# Mutating a minibinder against a DUF6968 protein

The target was a DUF6968 domain-containing protein from Sorangium cellulosum.

Target sequence: MHLPIAERELTLKRPDGTEQAIRVLLWKPEFRHERGWEVDFEIRGPGGEVTRSHGSGLDAFQALYGALHMIPILMDGLSALGQVSAHEDDWHWFPAIPQLTKPTPGKPHSE

Starting minibinder sequence: SLNVGVLALLAFLKSQAEASEDPDFKRFFREFAGKMNAGDMDGAREVLRGHADEVRRLLEEAIRTETHPEDLFLLREAFQAFEEILQ

Backbone model:
């Protein structure tokens, strides 16, 4: 397993005032036999949970875009449970990636 | 426990509740998110059952009309999580 190419530490502050660490990790694009290009990512936390997924595509850019598209959506889901903050801001700092024009021909997930 | 499907479901329902003018649907979302936050899966199931037909319809319509591959993937994961919570 290679080192992640990017990571971000966040805090989930629950309504009862407890704070839990969250880490988001992103790995370099890899070409995988019969699956195409994939970019793995993990959301670690809250409470020791680990959520794993990946972006997919016909090339490394498409797979990376897919992962970066999904991460803010999943952070919005996490924000339903409390305030998700990066660097003491009240926002996770994952801006939405603009949708380019039309459906991507690749398979972002082939499971 | 949290996974891609649960996070996607929460994101979807949050977005629907924010867009809705129905105070009952907004209250439903707050109750559901509260049960999920507490780890009260039986409570979450009961709250979701109270709105299951509407949530199913919203998810099915969203899946049918979504053209962005990553959004479609997340909607399908959310639908699977929705069904698993109801079991």
């Amino acid at each position: 397993m290679h080192l992640p190419i990017a990571e971000r530490e966040l805090t989930l502050k629950r309504p009862d005032g407890t704070e839990q660490a969250i880490r988001v990790l992103l790995w370099k694009p890899e070409f995988r036999h019969e699956r195409g290009w994939e970019v793995d990512f993990e959301i670690r936390g809250p409470g020791g949970e680990v959520t794993r997924s990946h972006g997919s595509g016909l090339d490394a850019f498409q797979a990376l875009y897919g992962a970066l598209h999904m991460i803010p959506i999943l952070m919005d889901g996490l924000s339903a449970l409390g305030q998700v903050s990066a660097h003491e801001d009240d926002w996770h700092w994952f801006p939405a990636i603009p949708q380019l024009t039309k459906p991507t021909p690749g398979k972002p997930h082939s499971e | 426990s949290l996974n891609v499907g649960v996070l996607a479901l929460l994101a979807f329902l949050k977005s629907q509740a924010e867009a809705s003018e129905d105070p009952d649907f907004k209250r439903f979302f707050r109750e559901f998110a509260g049960k999920m936050n507490a780890g009260d899966m039986d409570g979450a199931r009961e709250v979701l059952r109270g709105h299951a037909d509407e949530v199913r319809r919203l998810l099915e319509e969203a899946i049918r009309t979504e053209t962005h591959p990553e959004d479609l993937f997340l909607l399908r994961e959310a639908f699977q999580a929705f069904e698993e919570i109801l079991q």

All structures and effects on binding described here were predicted from computer-built interfaces, and none was measured.

## 1. Leu2 to Phe

Changing binder Leu2 to Phe sharply decreased predicted affinity. From a loop at the binder's N-terminus, the leucine had rested against target Pro46 and Leu81. Phenylalanine is also hydrophobic, but its broad, rigid ring may have fitted that spot poorly. The candidate could not be placed reliably on the target, so its own contacts were unknown.

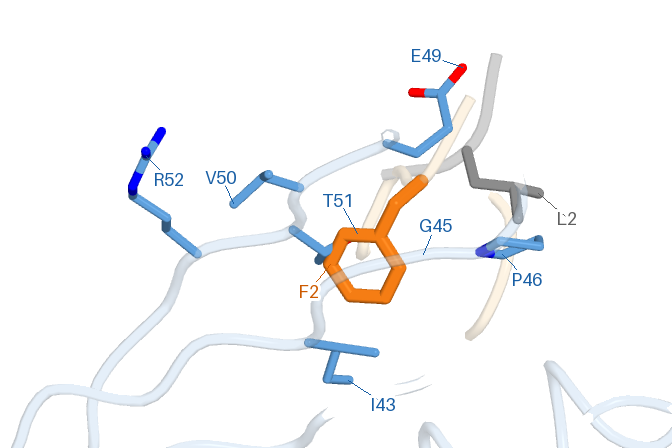
Binder Leu2 to Phe, overlaid on the earlier pose near target Pro46 and Thr51, with the old side chain gray, the new one orange and target residues blue. In every panel, a dashed line is a polar contact in that particular model; a bond that most other predictions lack is treated as absent in the text.

## 2. Asn37 to Gly

Replacing binder Asn37 with Gly was expected to hurt binding badly. This asparagine in helix 2 had hydrogen-bonded to target Arg14 and lain against target Leu81. No dependable complex emerged with glycine, which has no side chain to offer either partner and may also have loosened the helix.

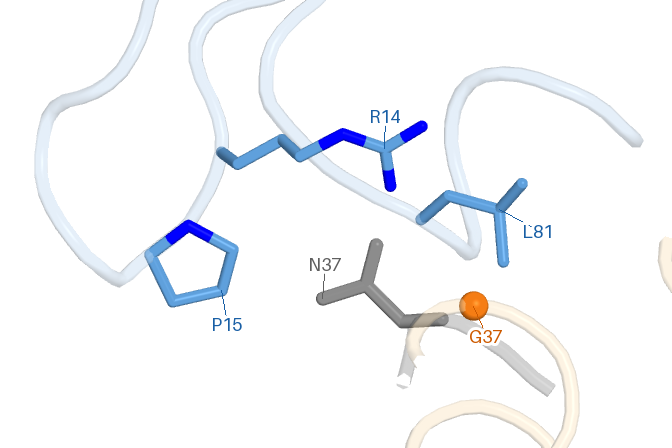
Binder Asn37 to Gly, overlaid on the earlier pose beside target Arg14, Pro15 and Leu81.

## 3. Glu70 to Tyr

With binder Glu70 mutated to Tyr, predicted affinity fell steeply. The glutamate, in helix 4, had fitted against Gly66, His69 and Met70 on a target helix. Tyrosine removed the negative charge and put a bulky ring in place of a flexible chain. Either change could have been responsible, and the candidate's binding mode was too uncertain to separate them.

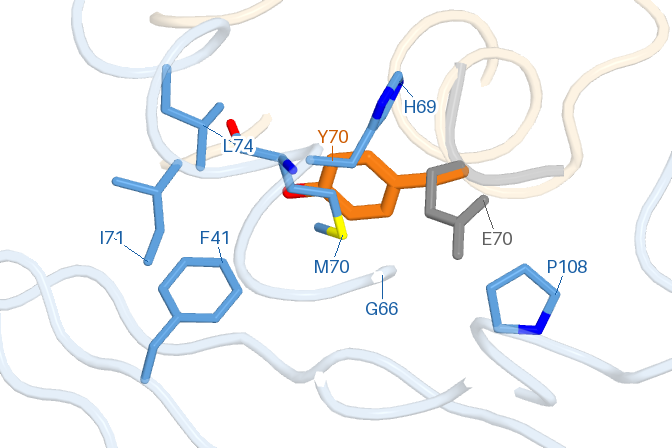
Binder Glu70 to Tyr, overlaid on the earlier pose near target Gly66, His69 and Met70.

## 4. Ala8 to Glu

Mutating binder Ala8 to Glu brought a large decrease in predicted affinity. The alanine in helix 1 had only grazed target Leu74, and its replacement yielded no trustworthy complex. So light a contact did not explain the loss, though a polar group may have been unwelcome beside that hydrophobic side chain.

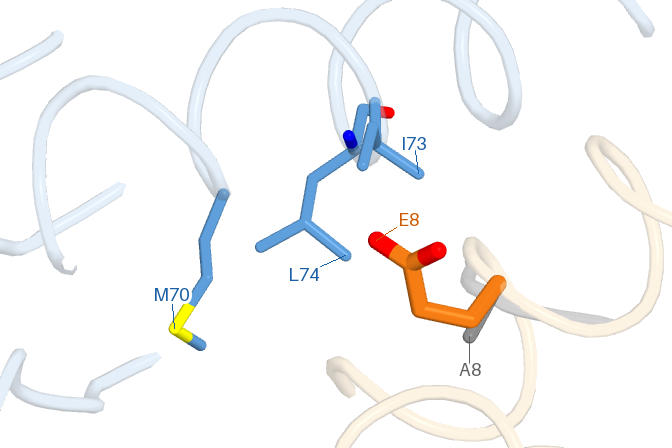
Binder Ala8 to Glu, overlaid on the earlier pose near target Met70, Ile73 and Leu74.

## 5. Ala11 to Val

The mutation of binder Ala11 to Val was expected to hurt considerably. One turn further along helix 1, this alanine had sat against target Asp76. Valine branches right next to the backbone, so it may have crowded the target helix, and it also suits helices less well than alanine. How this candidate would dock remained unresolved.

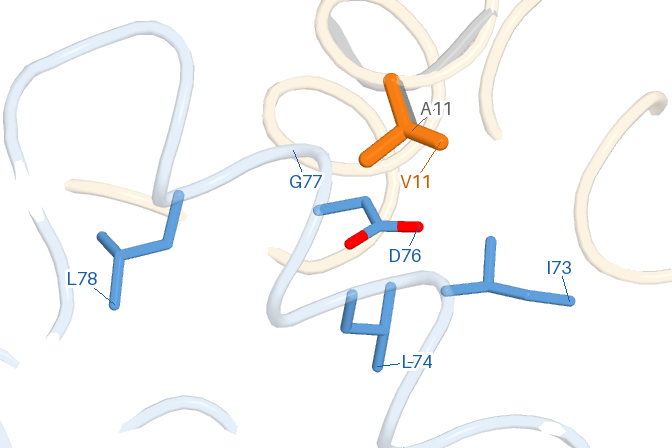
Binder Ala11 to Val, overlaid on the earlier pose beside target Ile73, Asp76 and Gly77.

## 6. Ala8 to Ser

Serine in place of binder Ala8 markedly decreased predicted affinity. As with glutamate, the model found no convincing complex. Serine is hardly larger than alanine, so size and charge were unlikely to be the whole story. Both replacements brought polar oxygen near target Leu74, which suggested that even this glancing contact favored a nonpolar group.

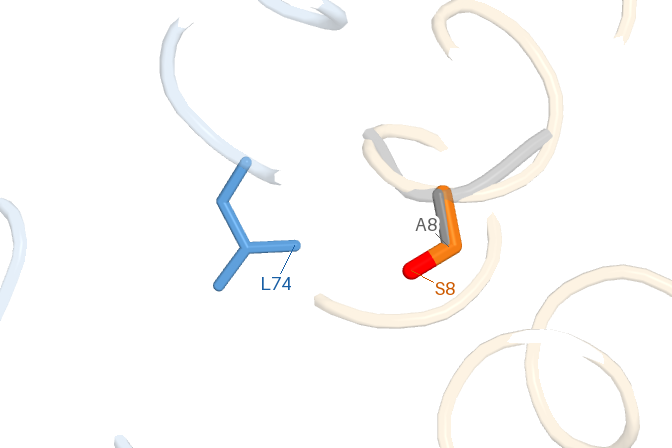
Binder Ala8 to Ser, overlaid on the earlier pose next to target Leu74.

## 7. Leu7 to Ser

Predicted affinity dropped heavily when binder Leu7 became Ser. The leucine had reached from helix 1 to target Leu74 and Leu78, forming a hydrophobic cluster. A short, polar serine probably could not fill the same space, although no reliable structure was obtained to show this.

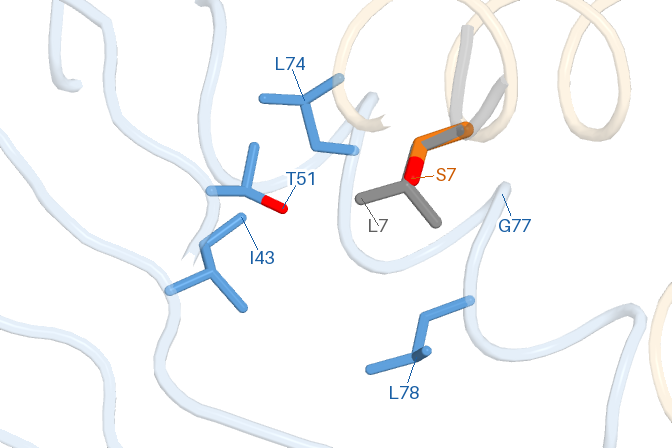
Binder Leu7 to Ser, overlaid on the earlier pose near target Thr51, Leu74 and Leu78.

## 8. Phe73 to Glu

Exchanging binder Phe73 for Glu left predicted affinity about the same. The ring, in helix 4, had leaned on target Met70 and His109, whereas the glutamate merely brushed Met70. Those aromatic contacts apparently contributed little, or their loss was offset in some way the contacts did not reveal. The working design kept Phe73.

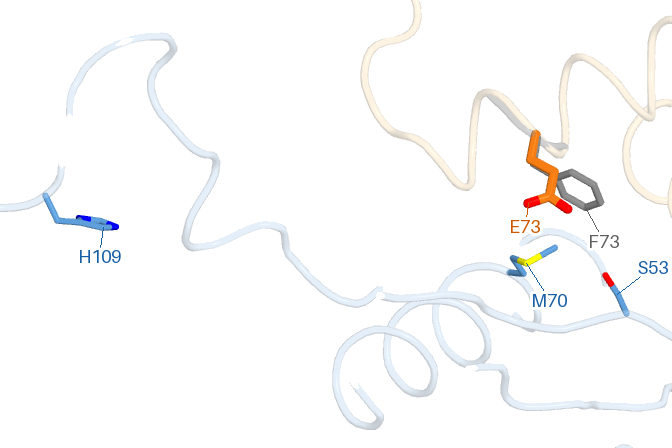
Binder Phe73 to Glu, with target Ser53, Met70 and His109.

## 9. Leu2 to Asn

Turning binder Leu2 into Asn was expected to hurt binding severely. Asparagine resembles leucine in outline, but its polar amide is a poor partner for target Pro46 and Leu81, and the candidate had no credible placement. Together with the phenylalanine result, this suggested that the position needed both leucine's shape and its hydrophobicity.

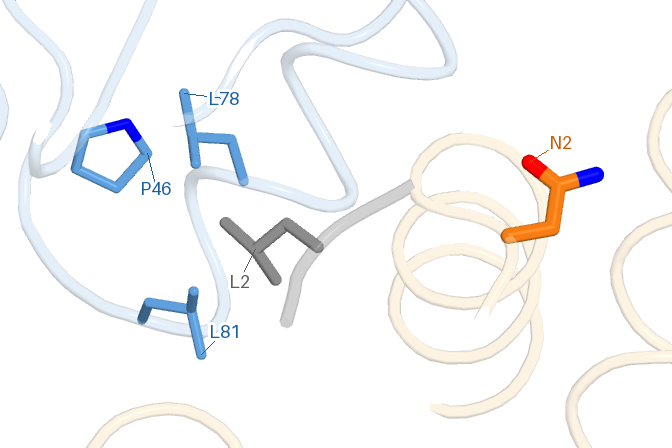
Binder Leu2 to Asn, overlaid on the earlier pose near target Pro46, Leu78 and Leu81.

## 10. Asn37 to Ser

Changing binder Asn37 to Ser increased predicted affinity. Like asparagine, the serine hydrogen-bonded to target Arg14 and touched target Leu81. It also added a backbone hydrogen bond with Arg14 and a hydrogen bond to the backbone of Leu81, while binder Ala33 came into contact with target Ala80.

The shorter side chain probably let helix 2 settle closer while retaining the polar group that glycine had lacked. This candidate became the working design.

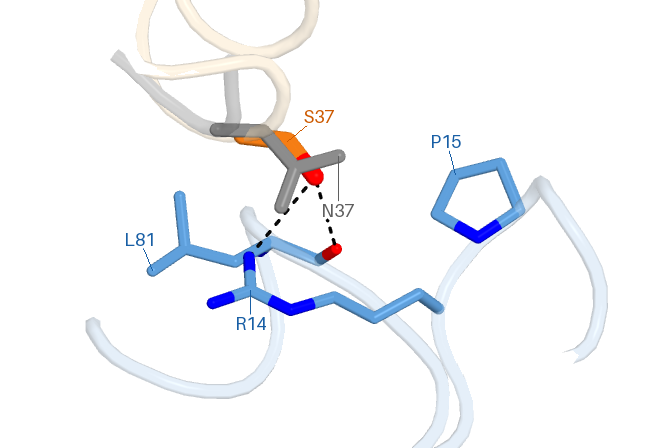
Binder Asn37 to Ser, with target Arg14, Pro15 and Leu81.

## 11. Leu7 to Ile

Substituting Ile for binder Leu7 greatly decreased predicted affinity. In the working design, the leucine touched target Thr51 as well as Leu74 and Leu78. Isoleucine matches it in size and hydrophobicity but branches closer to the backbone, and it gave no well-defined complex. Since serine had also fared poorly, the site appeared to depend on leucine's particular reach and shape.

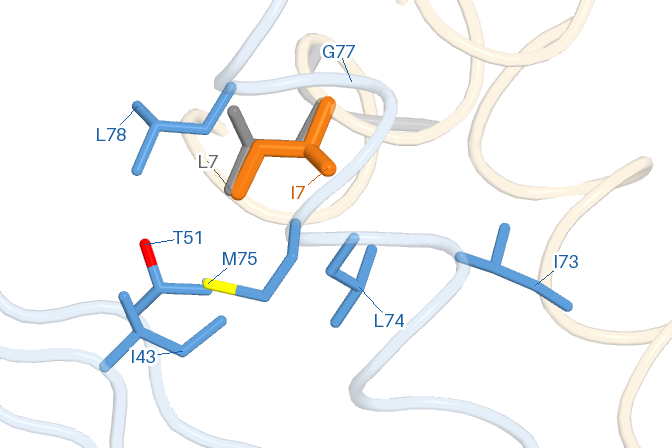
Binder Leu7 to Ile, overlaid on the earlier pose near target Thr51, Leu74 and Leu78.

## 12. Val4 to Leu

Lengthening binder Val4 to Leu was expected to hurt substantially. The valine in helix 1 had lain against Thr51 on a target strand. Leucine may have projected too far for that gap, but its actual contacts could not be established because the docking was uncertain.

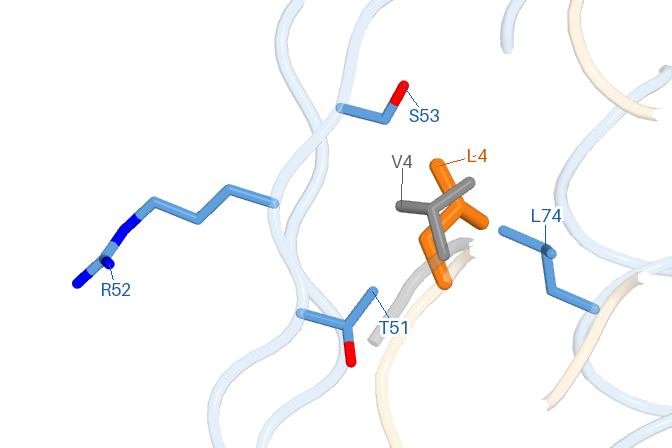
Binder Val4 to Leu, overlaid on the earlier pose near target Thr51, Arg52 and Ser53.

## 13. Asp71 to Ser

The mutation of binder Asp71 to Ser was expected to help binding. The aspartate in helix 4 had both pressed against target His69 and hydrogen-bonded to it. Serine kept the hydrogen bond without the packing, and binder Leu74 gained a contact with the target's own Leu74.

A negative charge thus seemed unnecessary here. The smaller, neutral group may have been easier to bury, or may have let the helix shift toward the hydrophobic surface. Ser71 joined Ser37 in the working design.

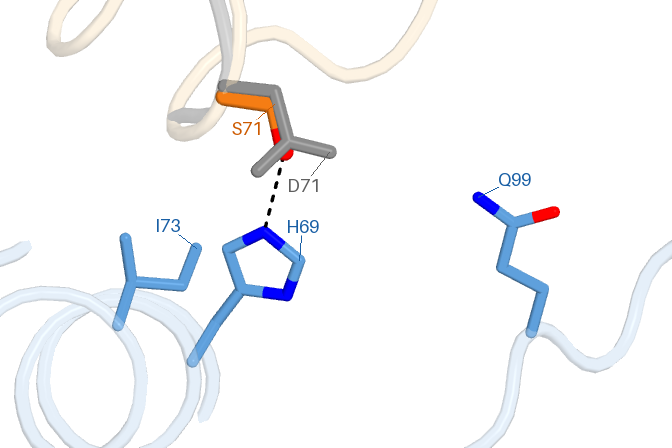
Binder Asp71 to Ser, with target His69, Ile73 and Gln99.

## 14. Lys14 to Gln

When binder Lys14 was mutated to Gln, predicted affinity decreased drastically. This helix 1 lysine had only skimmed target Asp76, Ser79 and Ala80, too lightly for packing to explain the result. Its positive charge may have complemented Asp76, an attraction that neutral glutamine would lose. Without a dependable model of the candidate, that remained a guess.

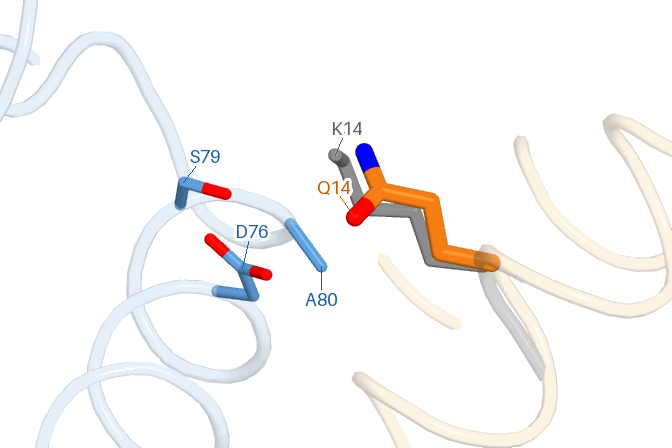
Binder Lys14 to Gln, overlaid on the earlier pose beside target Asp76, Ser79 and Ala80.

## 15. Leu74 to Val

Shortening binder Leu74 to Val made no appreciable difference to predicted affinity. From helix 4, the leucine had reached target Met70, Ile73 and Leu74, while valine retained only Met70. The longer reach therefore seemed dispensable, which also cast doubt on the new leucine contact as the reason Ser71 had helped. The mutation was not carried forward.

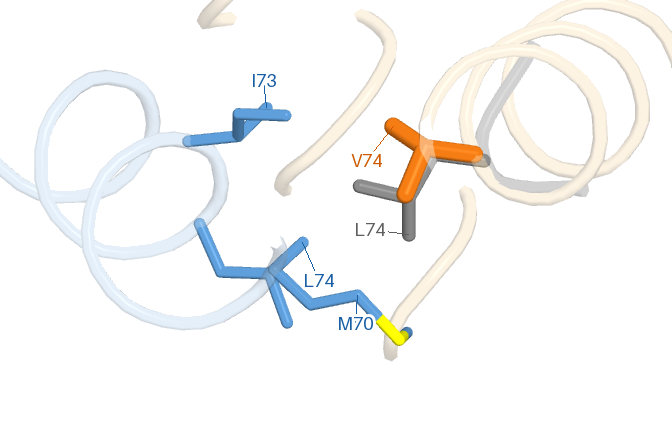
Binder Leu74 to Val, with target Met70, Ile73 and Leu74.

## 16. Leu10 to Tyr

Replacing binder Leu10 with Tyr caused a large fall in predicted affinity. The leucine in helix 1 had nestled against target Gly77, Ala80 and Leu81. With tyrosine, the binder adopted a different pose, in which the new residue touched target Ile73, Asp76 and Ile97 and hydrogen-bonded to Asp76. The ring was probably too large for the shallow spot over Gly77, and its new contacts did not make up for the original fit.

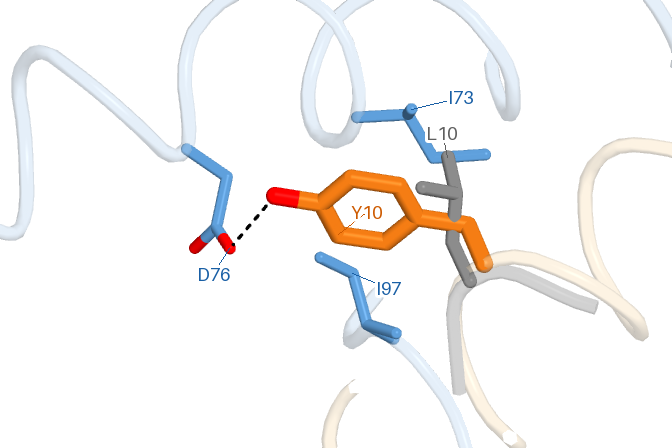
Binder Leu10 to Tyr, with the earlier binder overlaid on the new pose beside target Ile73, Asp76 and Ile97.

## The resulting design

The best design overall carried Asn37 to Ser and Asp71 to Ser. Its predicted affinity was far higher than that of the starting binder, and its interface was modelled with confidence.

Final sequence: SLNVGVLALLAFLKSQAEASEDPDFKRFFREFAGKMSAGDMDGAREVLRGHADEVRRLLEEAIRTETHPESLFLLREAFQAFEEILQ

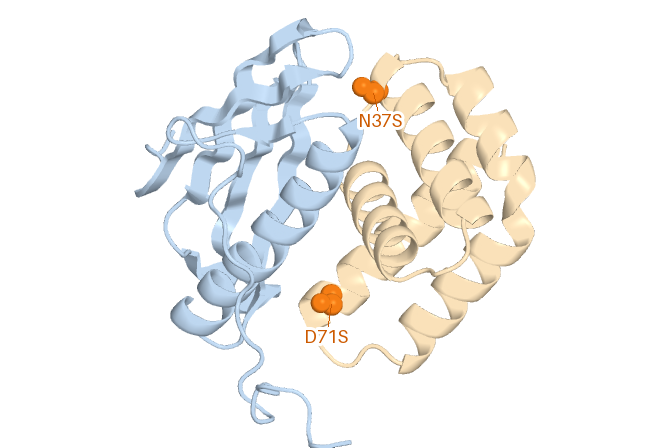
The final complex, with the target pale blue, the binder pale orange and the side chains that differ from the start shown as orange spheres.

## What the predictions favored against this target

The predictions favored a closely fitted, nonpolar face along the target's helical surface from Ile73 to Leu81 and the neighboring Pro46 and Thr51. Binder Leu2, Leu7 and Leu10 appeared to carry this face, with compact Val4, Ala8 and Ala11 between them. Every replacement tried at these positions was expected to hurt, even isoleucine for Leu7. Aromatic rings, added length, altered branching and polar groups were the changes to avoid where tested.

At binder positions 37 and 71, the predictions favored small hydrogen-bonding side chains: serine facing target Arg14 and the Leu81 backbone, and serine facing target His69. Shrinking position 37 all the way to glycine was strongly disfavored.

Binder Glu70, which lay against target Gly66, His69 and Met70 and hydrogen-bonded to the target Ser56 backbone in the final model, was preferred over tyrosine. Binder Lys14, near target Asp76, was preferred over glutamine. Binder positions 73 and 74, beside target Met70, were more forgiving, accepting glutamate and valine respectively with little predicted change.